Mutations in a minibinder against a HybE family chaperone

The binder covered a largely nonpolar surface of a [NiFe] hydrogenase assembly chaperone of the HybE family, from Pseudomonadota, formed by a helix and neighbouring strands and loops. All structures and binding outcomes described here were computed predictions, not measurements.

Target sequence: MLLIHERDPAALVASAYRRIERERMAGLPVHNEELAVETVGFQRWADHWLGIVIAPWCMSLLLLPGSAGTWIAATENARIFHRFPAGDFAFLGSEEPEIGEYQSCALFSPMSQFASQSDAVLTAHAALLALIRAPEEPASQLAQKALSSPARRKFLTGNA

Starting binder, 83 residues: NEKEEEFLEEILEELREEFPDVPEEHLEDLVEIVREALKKPFSELAKYYYKILEFAEEVFSEYVEVFPGALGRIFFKILKFKQ

Structure prediction before any mutation:
């Protein structure tokens, strides 16, 4: 089902991934017990929503529909490529009741390299910054904020 | 090691292409930050990316406007090399 998100979908994404954790992932070898579901940096990207979900089994870029007119649906078992300043990234289509159709690109799967939630969050922030060309603040200020705060610092920009 | 040096030379060549107006010595200084990052555990790599950005903002910005996207390819290459 195609759901068009007019508002930041981060809370719905977190709800979906916590349900996936309960129903499908808890107790599996890939589940990193040091990590929890958390969203990072959801923001408008063109007509849609781009952000990262951290889960005990993966860290993924997510693209969610913000407009029906420009959303390009992913065909089952086919990759769709999205071009970013950092390169082309292959996305796969998925669907969950809370968020409808969306596209995901796994940055890490599994998550055994992350010993703490704060390390995963720092890496997610760095990955988003690396992916998107023009940050709003100088790099030195972004580095200071990321290193000085173990808490989840969101890119809540009001989305352009 | 030979694999590491080949990687660092690839990074230097990419920096030359992206930042043709930045003096070679500054590009080489950034490559040394990357070399240091390769010695670190995976959990510390994000901190080194912020060091790379801070260096570029302080040193490269006298010659060019610095965009994180250009340095973002380097970050993802480091991550892939370390995996």
């Amino acid at each position: 089902m195609l759901l068009i998100h007019e508002r930041d979908p981060a809370a719905l994404v977190a709800s979906a991934y916590r349900r996936i954790e309960r129903e499908r992932m808890a107790g599996l070898p890939v589940h990193n017990e040091e990590l929890a579901v958390e969203t990072v940096g959801f923001q408008r990207w063109a007509d849609h929503w781009l952000g990262i979900v951290i889960a005990p089994w993966c860290m993924s870029l997510l693209l969610l529909p913000g407009s029906a007119g420009t959303w390009i649906a992913a065909t089952e078992n086919a990759r769709i490529f999205h071009r970013f300043p950092a390169g082309d990234f292959a996305f796969l289509g998925s669907e969950e009741p809370e968020i409808g159709e969306y596209q995901s690109c796994a940055l890490f799967s599994p998550m055994s390299q992350f010993a703490s939630q704060s390390d995963a969050v720092l890496t997610a922030h760095a990955a988003l910054l690396a992916l998107i060309r023009a940050p709003e603040e100088p790099a030195s200020q972004l580095a200071q904020k990321a290193l000085s705060s173990p808490a989840r610092r969101k890119f809540l920009t009001g989305n352009a | 090691n030979e694999k590491e040096e080949e990687f660092l030379e690839e990074i230097l060549e990419e920096l030359r292409e992206e930042f043709p107006d930045v003096p070679e010595e500054h590009l080489e200084d950034l490559v040394e930050i990357v070399r240091e990052a390769l010695k670190k555990p995976f959990s510390e790599l994000a901190k080194y990316y912020y060091k790379i950005l801070e260096f570029a903002e302080e040193v490269f910005s006298e010659y060019v406007e610095v965009f994180p996207g250009a340095l973002g390819r380097i970050f993802f290459k480091i991550l892939k090399f370390k995996q």

Initially, the binder's Phe75 and Phe76 lay against Ala127 and Ala130 of the target helix, while its Phe42 and Leu79 met the target's Phe108. Every mutation was made in the binder, and each design was compared with the parent sequence, the best obtained up to that point.

1. Gln83Ile replaced the C-terminal residue, which had only grazed the target's Leu107 and Phe108. With Ile83 present, the binder's predicted hold loosened greatly. No reliable binding arrangement emerged, which the slight original contacts did not explain. The starting binder remained the parent.

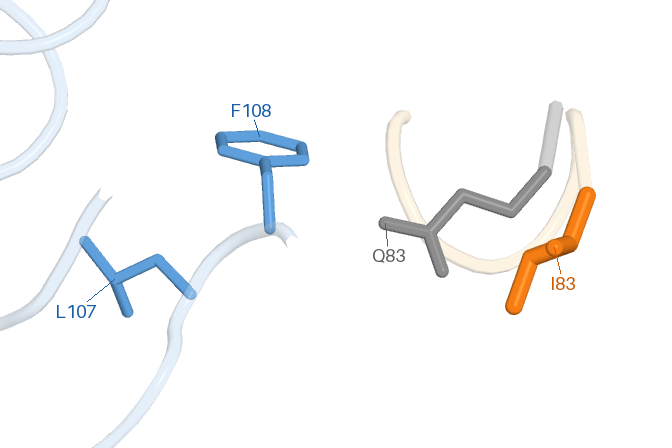
Gln83Ile overlaid on the parent's pose near Leu107 and Phe108, with the old side chain gray, the new one orange and target residues blue. Only one of the repeated predictions is pictured each time, with dashes for its possible hydrogen bonds; the text counts only contacts that most of the models share.

2. Glu44Lys, Val59His, Glu65Pro and Pro68Tyr were combined. Only Pro68, in helix 4, had steadily touched the target, at Arg133 and Pro135. Given these mutations, the model expected improved binding, and all four were carried forward. In a shifted pose, Tyr68 hydrogen-bonded to the target's Arg133 and lay along Ala134 and Pro135, while Pro65 met its Pro135 and Leu142. The binder's Gln83 gained a hydrogen bond to the target's Leu107 backbone; Lys44 and His59 made no lasting contact. Fuller coverage of the target loop may have helped, although no single mutation could be credited.

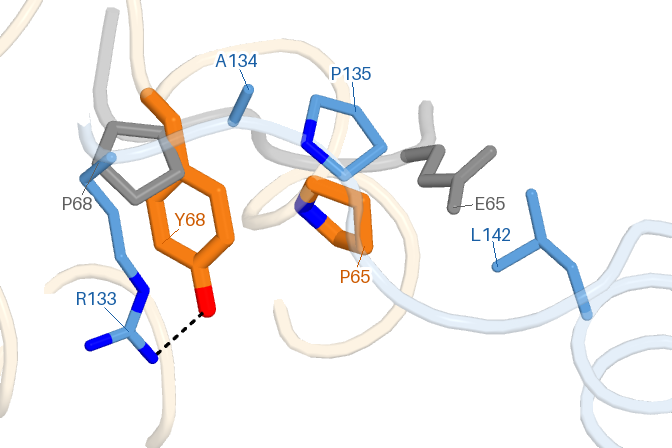
Pro68Tyr and Glu65Pro beside the target's Arg133, Ala134, Pro135 and Leu142.

3. Glu62Ala removed a helix 3 carboxylate that had rested against the target's Arg152. Introducing it sharply lowered predicted binding, and it was discarded. Ala62 made no stable contact, the pose moved, and the binder's Tyr63 left the target's Phe155. The loss of a negative charge near arginine was a plausible cause.

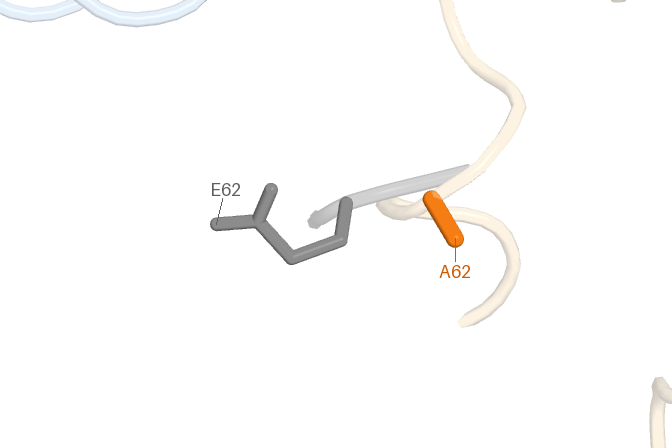
Glu62Ala, with no target residue close enough to be drawn.

4. Gly69Pro altered a helix 4 residue that had only brushed the target's Pro85, Ala86 and Arg133. The change increased predicted affinity and entered the parent sequence. Pro69 nestled against the target's Pro85 and Pro135. Its ring probably supplied nonpolar surface between the two loops, and may also have stiffened a backbone that glycine had left flexible.

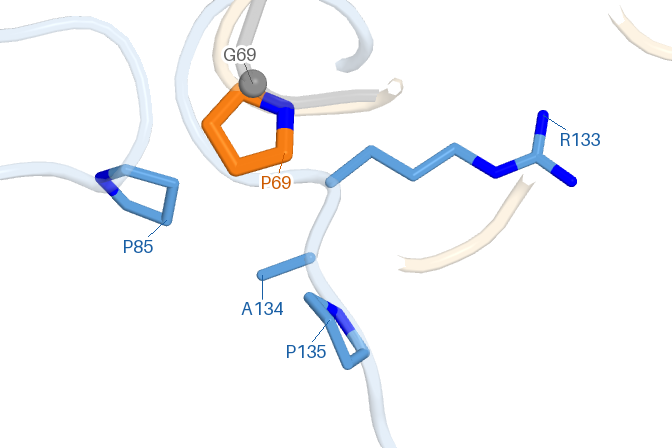
Gly69Pro among the target's Pro85, Arg133, Ala134 and Pro135.

5. Glu17Tyr, Glu62Asn, Tyr63His and Pro69Ser were made together. In the current parent, Glu62 formed a salt bridge with the target's Arg152, Pro69 touched its Pro85 and Pro135, and the other two had no persistent contact. The combination greatly reduced modelled binding and was rejected. The pose shifted, Asn62 lost the bridge, and Ser69 hydrogen-bonded to the target's Pro85 backbone. That bond apparently could not offset the combined losses, which included helix 3 contacts with the target's Leu122 and Ala126.

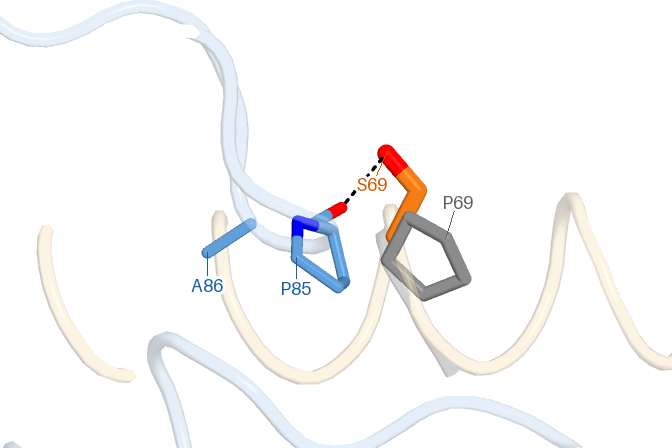
Pro69Ser beside the target's Pro85 and Ala86.

6. Asp21Glu, Glu62Ala, Phe76His and Leu79Ile came next. Asp21 had no steady partner, but on the target Glu62 paired with Arg152, Leu79 met Phe108, and Phe76 contacted Ala86, Phe89, Ala127, Ala130 and Leu131. With these substitutions, the predicted hold weakened severely, and the parent was kept. The model could not place the binder with confidence. Polar histidine probably suited the hydrophobic pocket poorly, but Glu62Ala had already been damaging alone.

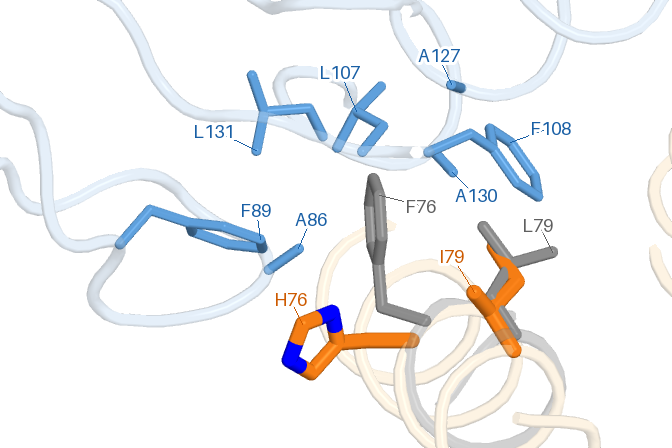
Phe76His and Leu79Ile on the parent's pose, near target residues including Phe89, Phe108, Ala127 and Leu131.

7. Tyr49Phe was paired with Leu79His. Tyr49, in helix 3, had lain across the target's Ala126, Leu129 and Ala130, and Leu79, in helix 4, against its Phe108. Given this pair, expected binding was much diminished, and neither was retained. Phe49 kept the same partners in a displaced pose. His79 still touched Phe108 and hydrogen-bonded to the target's Leu107 backbone, while the binder's Gln83 lost its bond there. Exchanging one backbone bond for another may have offered little, but the two mutations' effects could not be separated.

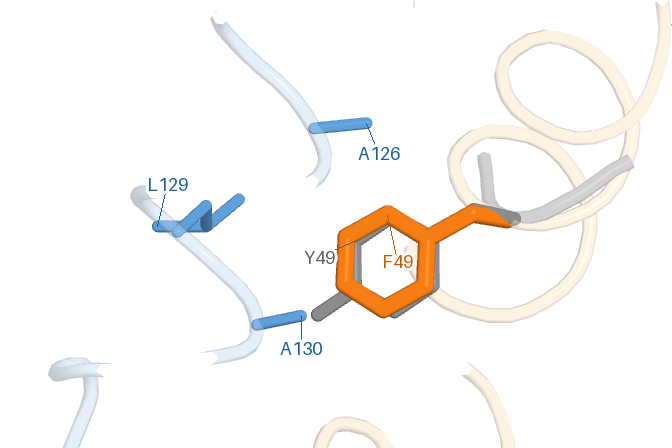
Tyr49Phe against the target's Ala126, Leu129 and Ala130.

8. Tyr49Phe alone removed just the hydroxyl from the ring lying on the target's Ala126, Leu129 and Ala130. Introducing it lowered predicted binding substantially, so Tyr49 stayed. The ring's partners were unchanged, but the pose shifted: the binder's Pro69 left the target's Pro135, and its Glu54 gained a salt bridge to the target's Arg152. The contacts did not explain why the hydroxyl mattered, although this mutation could have accounted for the loss in design 7.

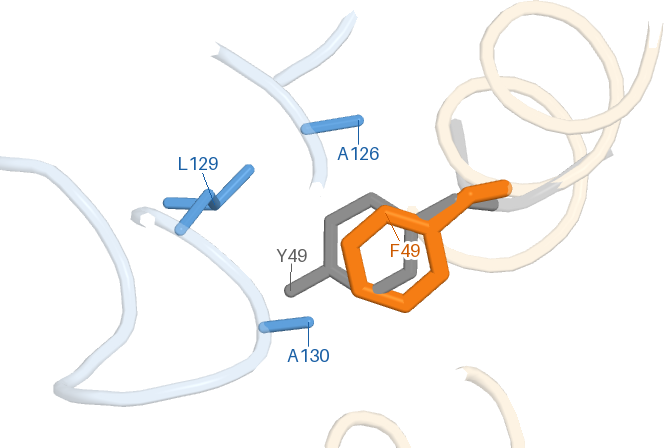
Tyr49Phe as a single mutation, beside the target's Ala126, Leu129 and Ala130.

9. Leu79Tyr placed an aromatic ring where leucine had met the target's Phe108. The change markedly decreased computed affinity and was not kept. No dependable pose was found. The site on the target strand may have required leucine's particular shape and nonpolar character, leaving a phenol too bulky or too polar.

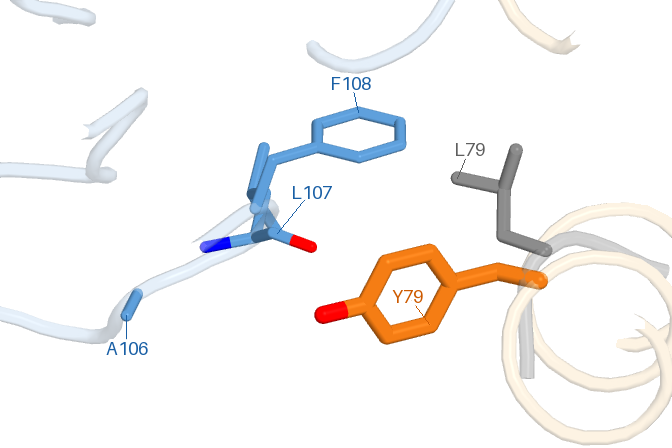
Leu79Tyr on the parent's pose, near the target's Ala106, Leu107 and Phe108.

10. His26Asp accompanied Phe42Leu. His26, in helix 2, had no regular target contact, whereas Phe42, in the loop before helix 3, touched the target's Phe108 and Gln113. The pair boosted predicted binding and joined the parent sequence. Leu42 retained only Phe108, and the binder's Ser43 moved from the target's Asp119 to its Phe114; Asp26 formed no stable contact. A smaller hydrophobic side chain may have let the loop settle better, though a contribution from Asp26 was not excluded.

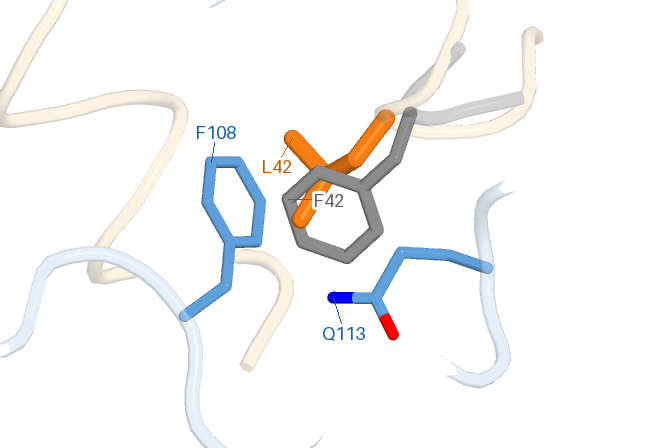
Phe42Leu beside the target's Phe108 and Gln113.

11. Pro69Ala and Phe75Leu shrank two helix 4 side chains. Pro69 had contacted the target's Pro85, Ala134 and Pro135, and Phe75 its Ala126, Ala127 and Ala130. With both present, the modelled hold slackened drastically, and the parent stood. The binder's position became uncertain. Both mutations removed nonpolar surface, and leucine may have covered the flat alanine patch less well than a phenyl ring.

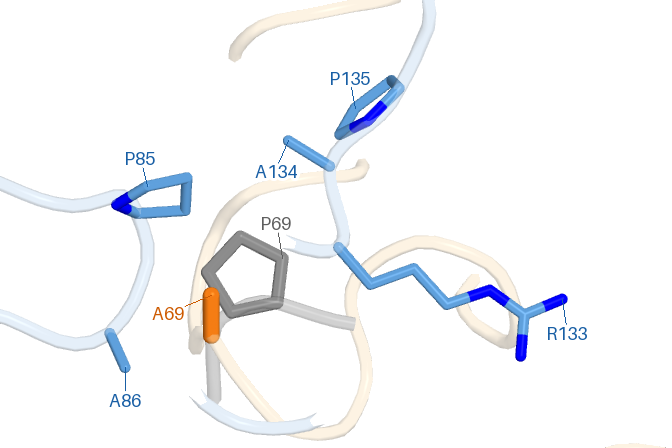
Pro69Ala on the parent's pose, near the target's Pro85, Ala86, Arg133, Ala134 and Pro135.

12. Pro69Thr and Gly72Ile introduced branched side chains into helix 4. Pro69 had sat between the target's Pro85 and Pro135 loops, and Gly72 had skimmed its Ala86 and Ala130. Given these mutations, the model expected far poorer binding, and both were dropped. No credible complex resulted. Glycine possibly allowed a close approach that isoleucine obstructed, but the loss of proline could also have been responsible.

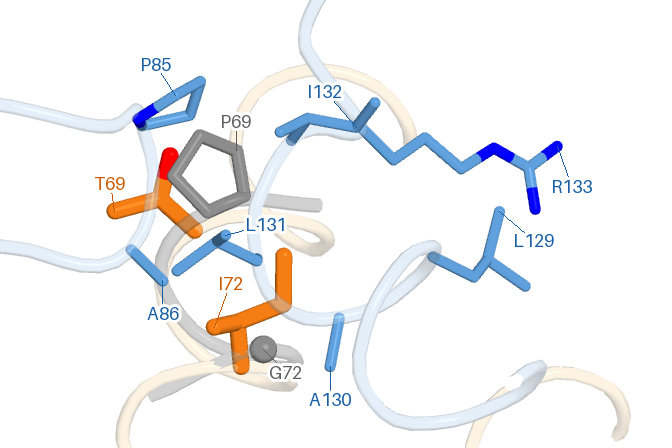
Pro69Thr and Gly72Ile on the parent's pose, near target residues including Pro85, Ala86, Ala130 and Arg133.

13. Leu42His and Pro69Ile changed both ends of the interface, where Leu42 had met the target's Phe108 and Pro69 its Pro85, Ala134 and Pro135. Introducing them lowered predicted binding steeply, leaving the parent unchanged. The binder could not be reliably positioned. Histidine brought polarity to a hydrophobic contact, and isoleucine, though nonpolar, lacked proline's compact ring; either might have mattered.

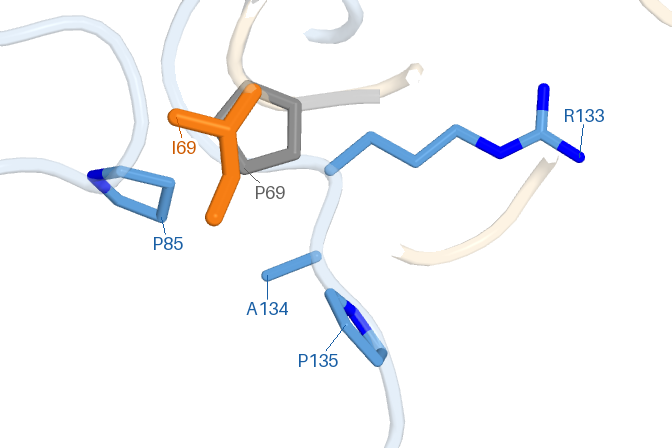
Pro69Ile on the parent's pose, near the target's Pro85, Arg133, Ala134 and Pro135.

14. Leu42Asn, Leu53Val, Pro69Ala and Gly72Tyr were combined. Leu42 had rested on the target's Phe108 and Pro69 between its loops; Leu53 had lightly touched its Leu129 and Arg133, and Gly72 its Ala86 and Ala130. The set greatly decreased predicted affinity and was abandoned. No well-defined pose remained. Crowding by Tyr72 would have been consistent with design 12, but the other mutations prevented attribution.

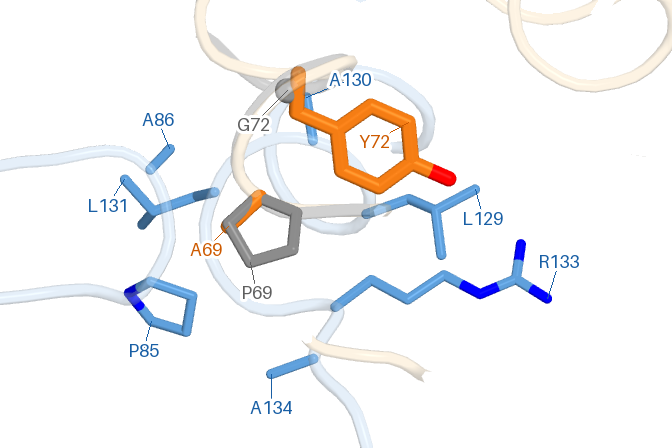
Pro69Ala and Gly72Tyr on the parent's pose, near target residues including Pro85, Ala86, Ala130 and Arg133.

15. Val66Ala and Leu79Arg both lay in helix 4, where Val66 had marginal contact with the target's Pro135 and Leu79 leaned on its Leu107 and Phe108. Together they strongly reduced computed binding and were not adopted. The model settled on no trustworthy arrangement. A long, charged side chain at a nonpolar site seemed the likelier cause, given leucine's more substantial contacts.

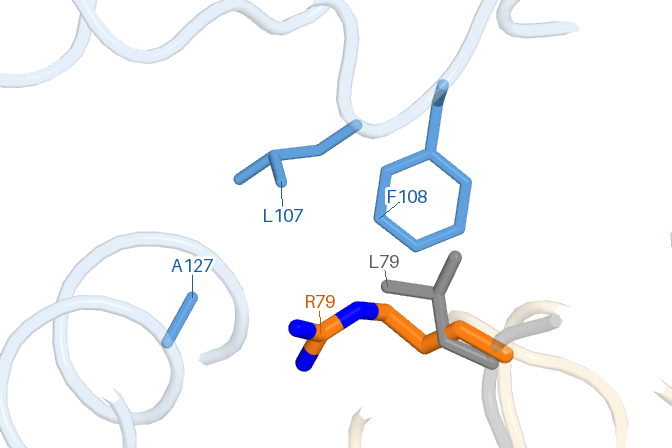
Leu79Arg on the parent's pose, near the target's Leu107, Phe108 and Ala127.

16. Arg73Lys preserved the charge of a helix 4 residue that had only grazed the target's Ala86. With lysine present, the predicted hold stayed about the same, and the parent was retained. Lys73 made the same faint contact, suggesting that this position depended little on arginine's guanidinium group.

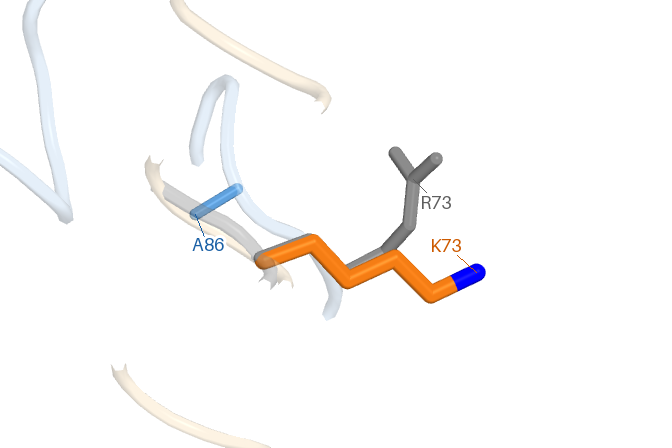
Arg73Lys near the target's Ala86.

Design 10 was the best overall, carrying His26Asp, Phe42Leu, Glu44Lys, Val59His, Glu65Pro, Pro68Tyr and Gly69Pro. Its predicted binding far exceeded that of the starting binder, and its interface was modelled with confidence.

Final sequence: NEKEEEFLEEILEELREEFPDVPEEDLEDLVEIVREALKKPLSKLAKYYYKILEFAEEHFSEYVPVFYPALGRIFFKILKFKQ

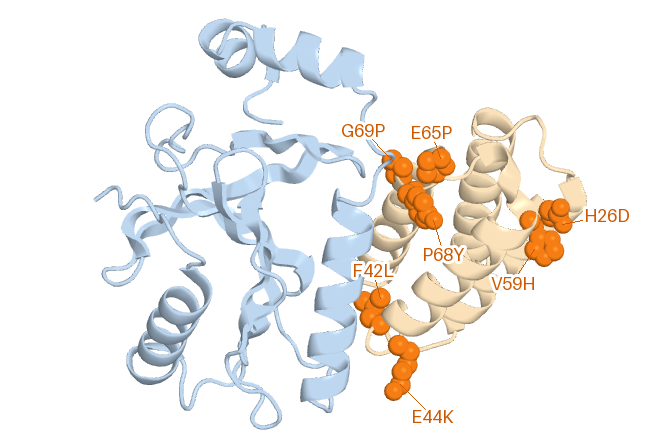
The final complex, with the target pale blue, the binder pale orange and side chains differing from the start as orange spheres.

The predictions favored a hydrophobic centre, with the binder's Phe75 over the target's Ala126, Ala127 and Ala130, and its Phe76 in the pocket bordered by the target's Ala86, Phe89, Leu107 and Leu131. The binder's Ala46, Tyr49 and Tyr50 covered more of the target helix, and tyrosine was preferred to phenylalanine at position 49. Leucines at binder positions 42 and 79 suited the target's Phe108. At the other end, the binder's Pro65, Tyr68 and Pro69 engaged the target loop from Arg133 to Pro135, with Pro69 also reaching the target's Pro85; proline there was the only improvement traced to a single mutation.

Polar contacts were favored at the rim, where the binder's Tyr68 hydrogen-bonded to the target's Arg133, its Gln83 to the target's Leu107 backbone, and its Lys44 ultimately paired with the target's Asp119. Keeping the binder's Glu62 was also favored, although its salt bridge was not among the final contacts. The predictions argued against Ala62, Phe49, Tyr79 and Ile83 individually. Less certainly, because these came only in combinations, they disfavored replacing Pro69 or Phe75, adding bulk at Gly72, and placing polar or charged side chains at binder positions 42, 76 and 79.